The target is nucleoside 2-deoxyribosyltransferase from the Asgard group: MRVDWKTNLEMSEMTLCYLSGPIIHKENRKDNFYQYIVDFLRDEGIDVFAPQFLGPSEPIEIFQRDTQKVRAADFVIAEVSNASHGVGMELMLSIEFGKPLLLFRHAEAQRLSYMVSGASGKALFEYGDLDDITRVLERLNLHNLIIKQCSSCPSDVASTRNNKIHCVQCGADLSE

The starting design is a 66-residue minibinder: NKLSLAQQLENEREYIEEAQAQIAAIERDGGSARDARYYPRLKKKLARFQREYAEVLRRYLAENGQ

Predicted starting complex, target first:
């Protein structure tokens, strides 16, 4: 059986996404978003760690596991519509570990905190329905996201494709 | 701050070309279960990019063709 269309090097080391989003309080969860991301990434051949689908564990085990998964991830997707201490901690870890951050906020959500709005290393997307998420993600090379400040918008994330570098948020060419 | 329509067209062309290359690779070498699943999705992805290209092109021509 032929493996996917990835390069030979990528066949031996699968791209990993960490999915961040509220877990504990049902009213803050976006379960349709979580499921959509997992399904989309699986179909794109990207491994995803999605703690929203895991059962209960001891708090120290959760912290150690999730910290290790953020460190191992190639990029992070976070649902930031509702406040969550866990998401906040994972965003800070992602910044410290230099992980590209793709943040998604629902159009009807409350305003973002100043901490989230001011964080470096991120790109922020608003969505109204799940098709908006597809429009963002399918235009990116998710196997090769990098941190690079955009000259035209607040984004700090770029996608590299065919020796060109484009801002993930606005599409601007950031190539040299 | 917003990309020009010409730059948007160039980006959409790049997305189209990559999707076409992926489809061509499967058509040349296909037969795996994974290729059978990805092929319909790639075809739909290509169609979406082509529709977006046509939409951006229409706007470009309206602005430049008066």
């Amino acid at each position: 059986m032929r493996v996917d269309w990835k390069t030979n090097l990528e066949m031996s080391e699968m791209t990993l996404c960490y999915l961040s989003g509220p877990i504990i309080h049902k009213e803050n969860r976006k379960d349709n978003f979580y499921q959509y991301i997992v399904d989309f990434l699986r179909d794109e051949g990207i491994d995803v760690f999605a703690p929203q689908f895991l059962g209960p564990s001891e708090p120290i085990e959760i912290f150690q596991r999730d910290t290790q998964k953020v460190r191992a991830a190639d990029f992070v997707i976070a649902e930031v519509s509702n406040a969550s201490h866990g998401v906040g901690m994972e965003l800070m870890l992602s910044i410290e570990f230099g992980k590209p951050l793709l943040l998604f906020r629902h159009a009807e959500a409350q305003r973002l905190s100043y901490m989230v709005s001011g964080a470096s290393g991120k790109a922020l997307f608003e969505y109204g329905d799940l098709d908006d998420i597809t429009r963002v993600l399918e235009r990116l090379n998710l196997h090769n996201l990098i941190i690079k400040q955009c000259s035209s918008c607040p984004s700090d994330v770029a996608s590299t494709r065919n020796n060109k570098i484009h801002c993930v948020q606005c599409g601007a060419d950031l190539s040299e | 701050n917003k990309l020009s329509l010409a730059q948007q067209l160039e980006n959409e062309r790049e997305y189209i070309e990559e999707a076409q290359a992926q489809i061509a690779a499967i058509e040349r070498d296909g037969g795996s279960a994974r290729d059978a699943r990805y092929y319909p999705r790639l075809k739909k992805k290509l169609a979406r990019f082509q529709r977006e290209y046509a939409e951006v092109l229409r706007r470009y021509l309206a602005e430049n063709g008066q």

The site on the target combines acidic helix residues (Asp43, Glu44, Asp131, Glu138), basic residues (Arg135, Arg139, Arg161, Lys164) and a loop around Gly171. The binder's first helix mainly faces the basic residues, and its second mainly the acidic ones. All structures and outcomes below are predictions from a model, untested in the laboratory.

## Round 1

What does p.Glu18Leu do in the binder's first helix?

Prediction: Affinity decreases, so the starting design remains the running best. Binder Glu18 lies against target Arg161 and forms a salt bridge with it. Leucine cannot pair with that charge, which may explain the loss, although the variant cannot be placed reliably on the target.

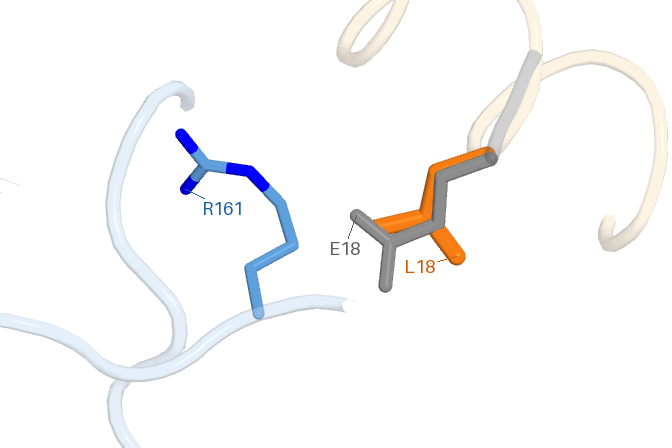
The change p.Glu18Leu beside target Arg161, with the old side chain gray, the new one orange and the target blue. These views use one predicted model apiece and draw its polar contacts as dashes; the text counts only contacts that most of the models share.

## Round 2

How does the second helix take p.Ala33Lys + p.Phe49Tyr?

Prediction: Affinity decreases, and neither change is kept. Binder Ala33 has no lasting contact, while Phe49 rests on target Glu138 and Arg139. Tyrosine's added hydroxyl might fit poorly there, but the variant's position is uncertain and the lysine could also be responsible.

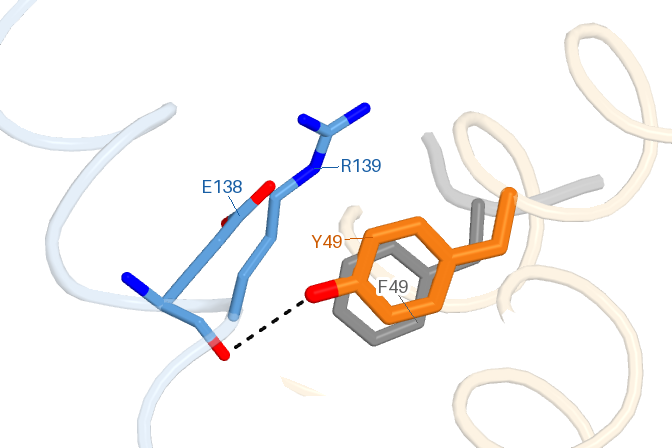
The change p.Phe49Tyr with target Glu138 and Arg139.

## Round 3

What follows from p.Tyr15Ala + p.Glu18Arg + p.Glu52Met, spread over both helices?

Prediction: Affinity decreases sharply, and the running best stands. No dependable complex emerges. Alanine removes the ring lying on target Arg139, and arginine would face target Arg161 with a like charge. Both seem likelier causes than the loss of binder Glu52, which only grazes target Arg139.

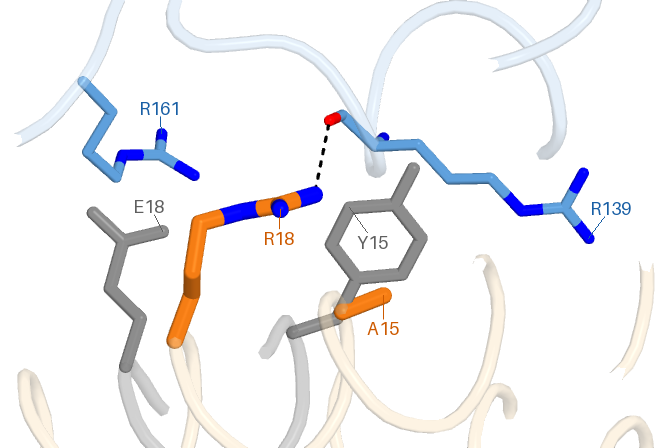
The changes p.Tyr15Ala + p.Glu18Arg with target Arg139 and Arg161.

## Round 4

What about p.Asn11Thr + p.Tyr38Phe + p.Arg41Lys, again in both helices?

Prediction: The set decreases affinity and is dropped. In the running best, binder Asn11 hydrogen-bonds to the backbone of target Gly171, binder Tyr38 brushes target Asp43 and Glu44, and binder Arg41 pairs with that glutamate. Threonine and lysine may lack the reach or geometry for these bonds, but no trustworthy binding pose is available to check.

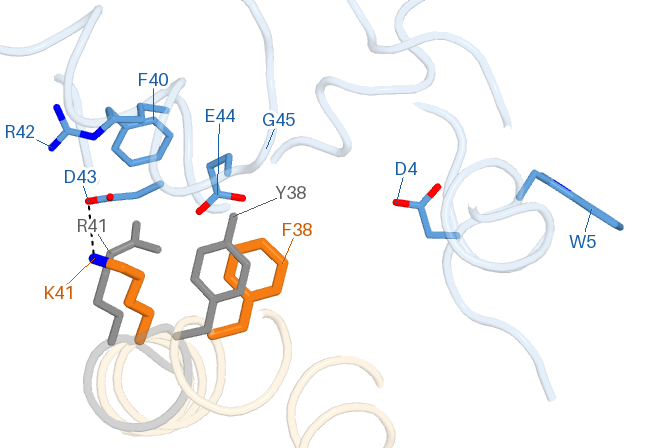
The changes p.Tyr38Phe + p.Arg41Lys near target Phe40, Asp43 and Glu44.

## Round 5

Where does p.Asp29Asn + p.Tyr38Arg + p.Ala54Gly lead?

Prediction: Affinity increases, and all three changes enter the running best. On the binder's second helix, Arg38 settles against target Asp43 and hydrogen-bonds to its backbone, where tyrosine hardly made contact. Binder Arg34 and Arg37 also close onto that aspartate and Arg48 gains a bridge to target Asp131, though binder Glu14 stops packing against target Lys164. Binder positions 29 and 54 make no regular contact, so the arginine is a plausible contributor, but it is not tested alone.

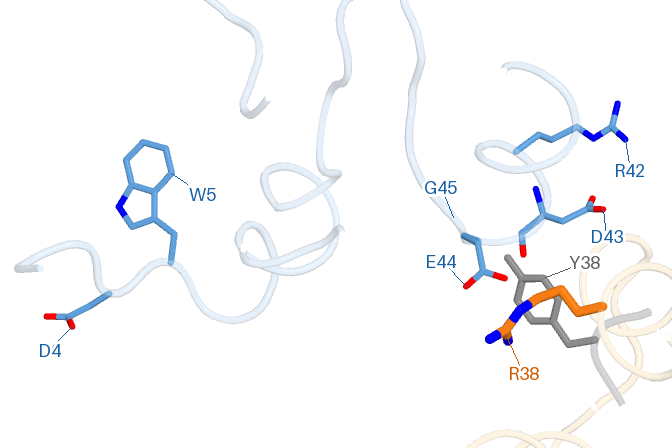
The change p.Tyr38Arg near target Arg42, Asp43 and Glu44.

## Round 6

What happens with p.Phe49Glu in the second helix?

Prediction: Affinity increases, and the change carries forward. Phenylalanine simply leans on target Glu138 and Arg139, whereas glutamate forms a salt bridge with the arginine. Binder Arg34 and Lys45 gain hydrogen bonds to the target backbone, and binder Lys44 pairs with target Asp131. These gains apparently outweigh the nearby like charge of target Glu138 and the loss of binder Glu52's bridge to target Arg139.

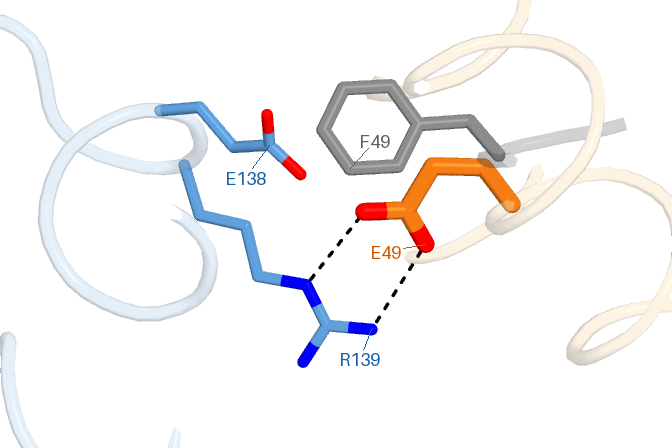
The change p.Phe49Glu with target Glu138 and Arg139.

## Round 7

How does the binder fare with p.Leu3Tyr + p.Arg41Glu + p.Arg48Ile?

Prediction: A large decrease in affinity rules the set out. The variant has no reliable placement, so the old contacts are the only guide. Glutamate at binder position 41 would repel target Glu44, and isoleucine gives up bridges to target Asp131 and Glu138. Tyrosine also adds bulk where the binder's loop meets target Gly171 and Ala172.

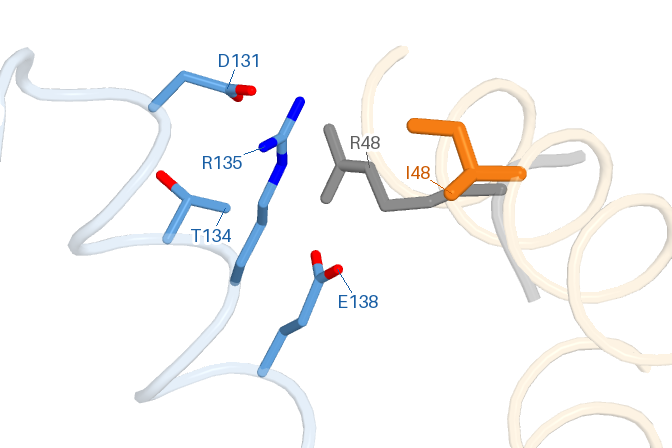
The change p.Arg48Ile, overlaid on the earlier pose, with target Asp131, Arg135 and Glu138.

## Round 8

What would you expect from p.Glu18Asp + p.Arg37Val + p.Glu52His?

Prediction: Affinity decreases greatly, leaving the running best in place. Binder Asp18 keeps the bridge to target Arg161, and binder His52 still only skims target Arg139. On the second helix, valine touches target Asp43 but cannot pair with its charge. Although binder Arg41 takes up that pairing, binder Arg34 loses its backbone hydrogen bond, and Lys44 and Arg48 release target Asp131. The thinner polar network probably accounts for the drop.

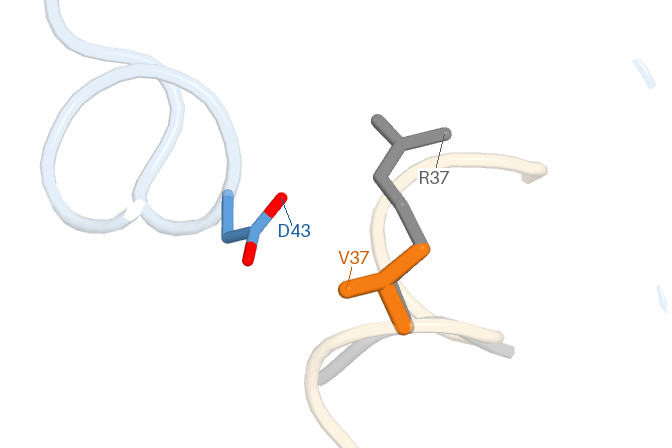
The change p.Arg37Val at target Asp43, with the old binder overlaid on the new pose.

## Round 9

And p.Arg41Asn on its own, in the second helix?

Prediction: Affinity decreases steeply, so arginine stays. It lies on target Phe40 and bridges to target Glu44, while the shorter, neutral asparagine offers only a hydrogen bond to target Asp43. Binder Lys44 and Arg48 again lose target Asp131, suggesting that this arginine helps seat the whole helix.

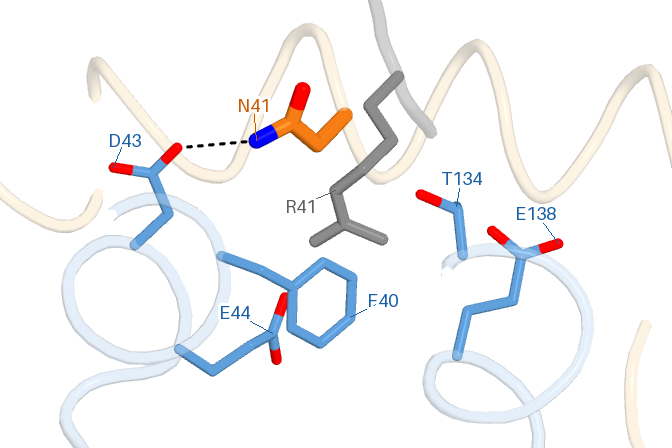
The change p.Arg41Asn among target Phe40, Asp43 and Glu44.

## Round 10

What comes of p.Ile26Val + p.Lys45Arg, one in each helix?

Prediction: The pair increases affinity and joins the running best. Binder position 26 has no steady partner either way. Like the lysine, Arg45 rests on target Glu138 and bonds to its backbone, but the close approach to positive target Arg161 disappears. Binder Glu52 also regains its bridge to target Arg139. Reduced repulsion may help, though the two changes are not separated.

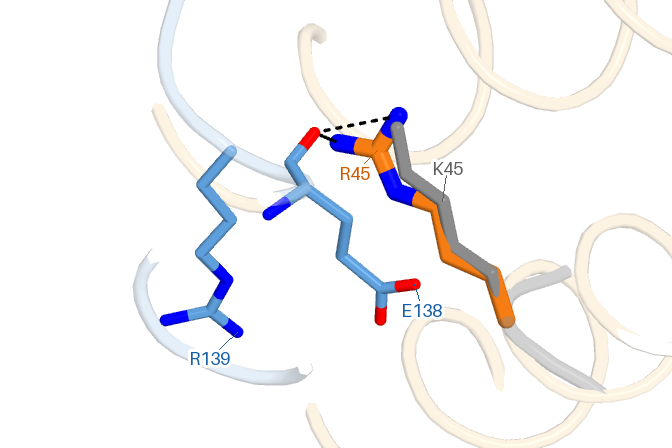
The change p.Lys45Arg with target Glu138 and Arg139.

## Round 11

What does the charge reversal p.Arg51Glu do in the second helix?

Prediction: Affinity is about the same, and the change is not adopted. Neither side chain engages the target consistently, which probably explains the tolerance. Binder Glu52 loses its bridge to target Arg139 at no evident cost.

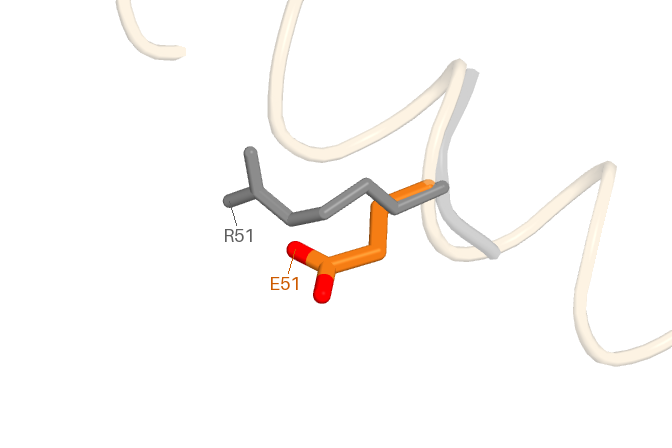
The change p.Arg51Glu, with no target residue near enough to draw.

## Round 12

What if p.Gly54Ala restores the starting residue in the second helix?

Prediction: Affinity holds roughly level, and glycine remains. Alanine generally suits helices better, but neither residue has a lasting target contact, and binder Glu52's bridge lapses again. Glycine therefore probably adds little to the gain in round 5.

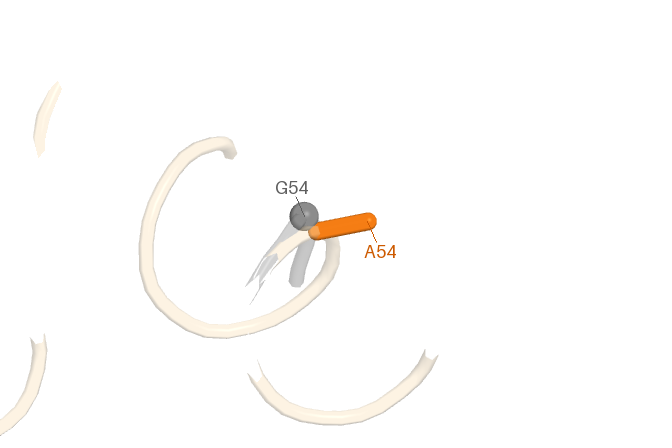
The change p.Gly54Ala, with no target residue within drawing range.

## Round 13

How does p.Glu18Arg + p.Arg38Glu, an exchange of charges between the helices, turn out?

Prediction: Affinity decreases markedly, and the pair is discarded. Binder Glu18 sits against target Arg161, while binder Arg38 holds target Asp43 and Glu44. The exchange preserves net charge yet would bring like charges together at both places. That is an inference, since the variant finds no convincing pose.

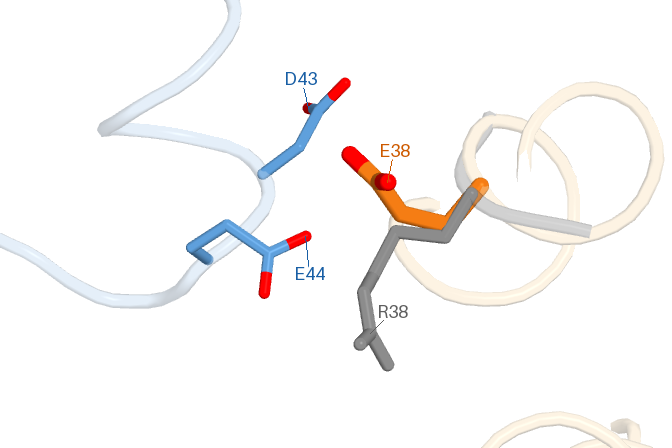
The change p.Arg38Glu, overlaid on the earlier pose, with target Asp43 and Glu44.

## Round 14

What do the aromatic rings of p.Arg41Tyr + p.Arg45Phe bring to the second helix?

Prediction: They bring a large decrease in affinity, and both arginines stay. Binder Arg41 lies on target Phe40 and Thr134 and bridges to target Asp43 and Glu44, while binder Arg45 bonds to the backbone of target Glu138. Rings could pack here but presumably cannot replace those polar links. The variant's placement is unresolved.

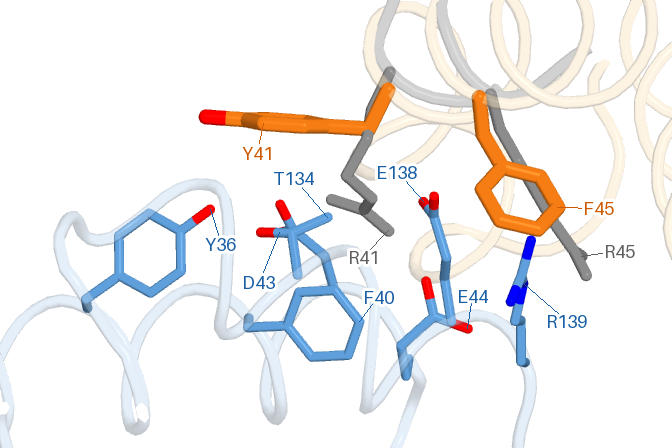
The changes p.Arg41Tyr + p.Arg45Phe, overlaid on the earlier pose, with target Phe40, Asp43, Glu44 and Glu138.

## Round 15

What is the effect of p.Leu3Ile + p.Glu14Asp + p.Tyr15Met, in the opening loop and first helix?

Prediction: Affinity is essentially unchanged, and the running best is retained. Isoleucine covers target Gly171 and Ala172 as leucine does and adds target Cys170. Aspartate keeps the bridge to target Lys164, and methionine takes tyrosine's place on target Arg139, though binder Glu52's bridge is lost. Each replacement seems to do its predecessor's job.

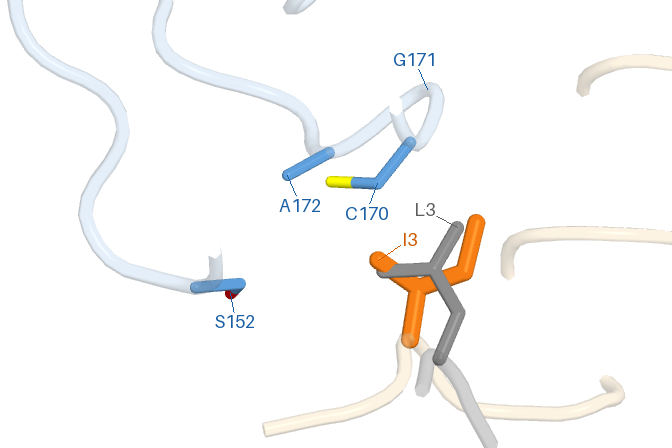
The change p.Leu3Ile with target Cys170, Gly171 and Ala172.

## What the target wants

The overall best design comes from round 10: NKLSLAQQLENEREYIEEAQAQIAAVERNGGSARDARRYPRLKKRLAREQREYGEVLRRYLAENGQ

It carries p.Ile26Val + p.Asp29Asn + p.Tyr38Arg + p.Lys45Arg + p.Phe49Glu + p.Ala54Gly. Its predicted affinity is far above that of the start, and its interface is modelled with confidence.

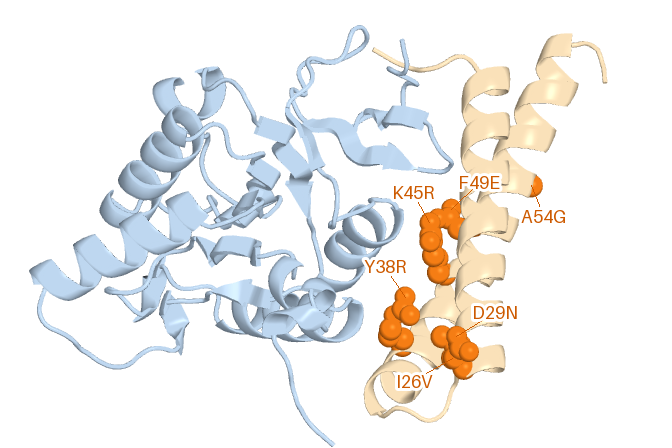
The final complex, with the target pale blue, the binder pale orange and side chains that differ from the start as orange spheres.

The predictions favor long, positive side chains along the binder's second helix: arginines at 37, 38 and 41 around target Asp43 and Glu44, and Lys44, Arg45 and Arg48 toward target Asp131 and Glu138. The evidence is clearest for binder Arg41, where every variant has lower predicted affinity, including one with no other change.

Opposite the target's basic residues they favor acids, particularly binder Glu49 at target Arg139 and binder Glu18 at target Arg161, although the latter pair only packs together in the final model. Binder positions 3, 14 and 15 jointly tolerate replacements that preserve their packing or charge, and positions 51 and 54 appear to matter little.

They disfavor shortening or neutralizing the interface arginines, replacing them with aromatic rings, and reversing charges that face an opposite charge on the target.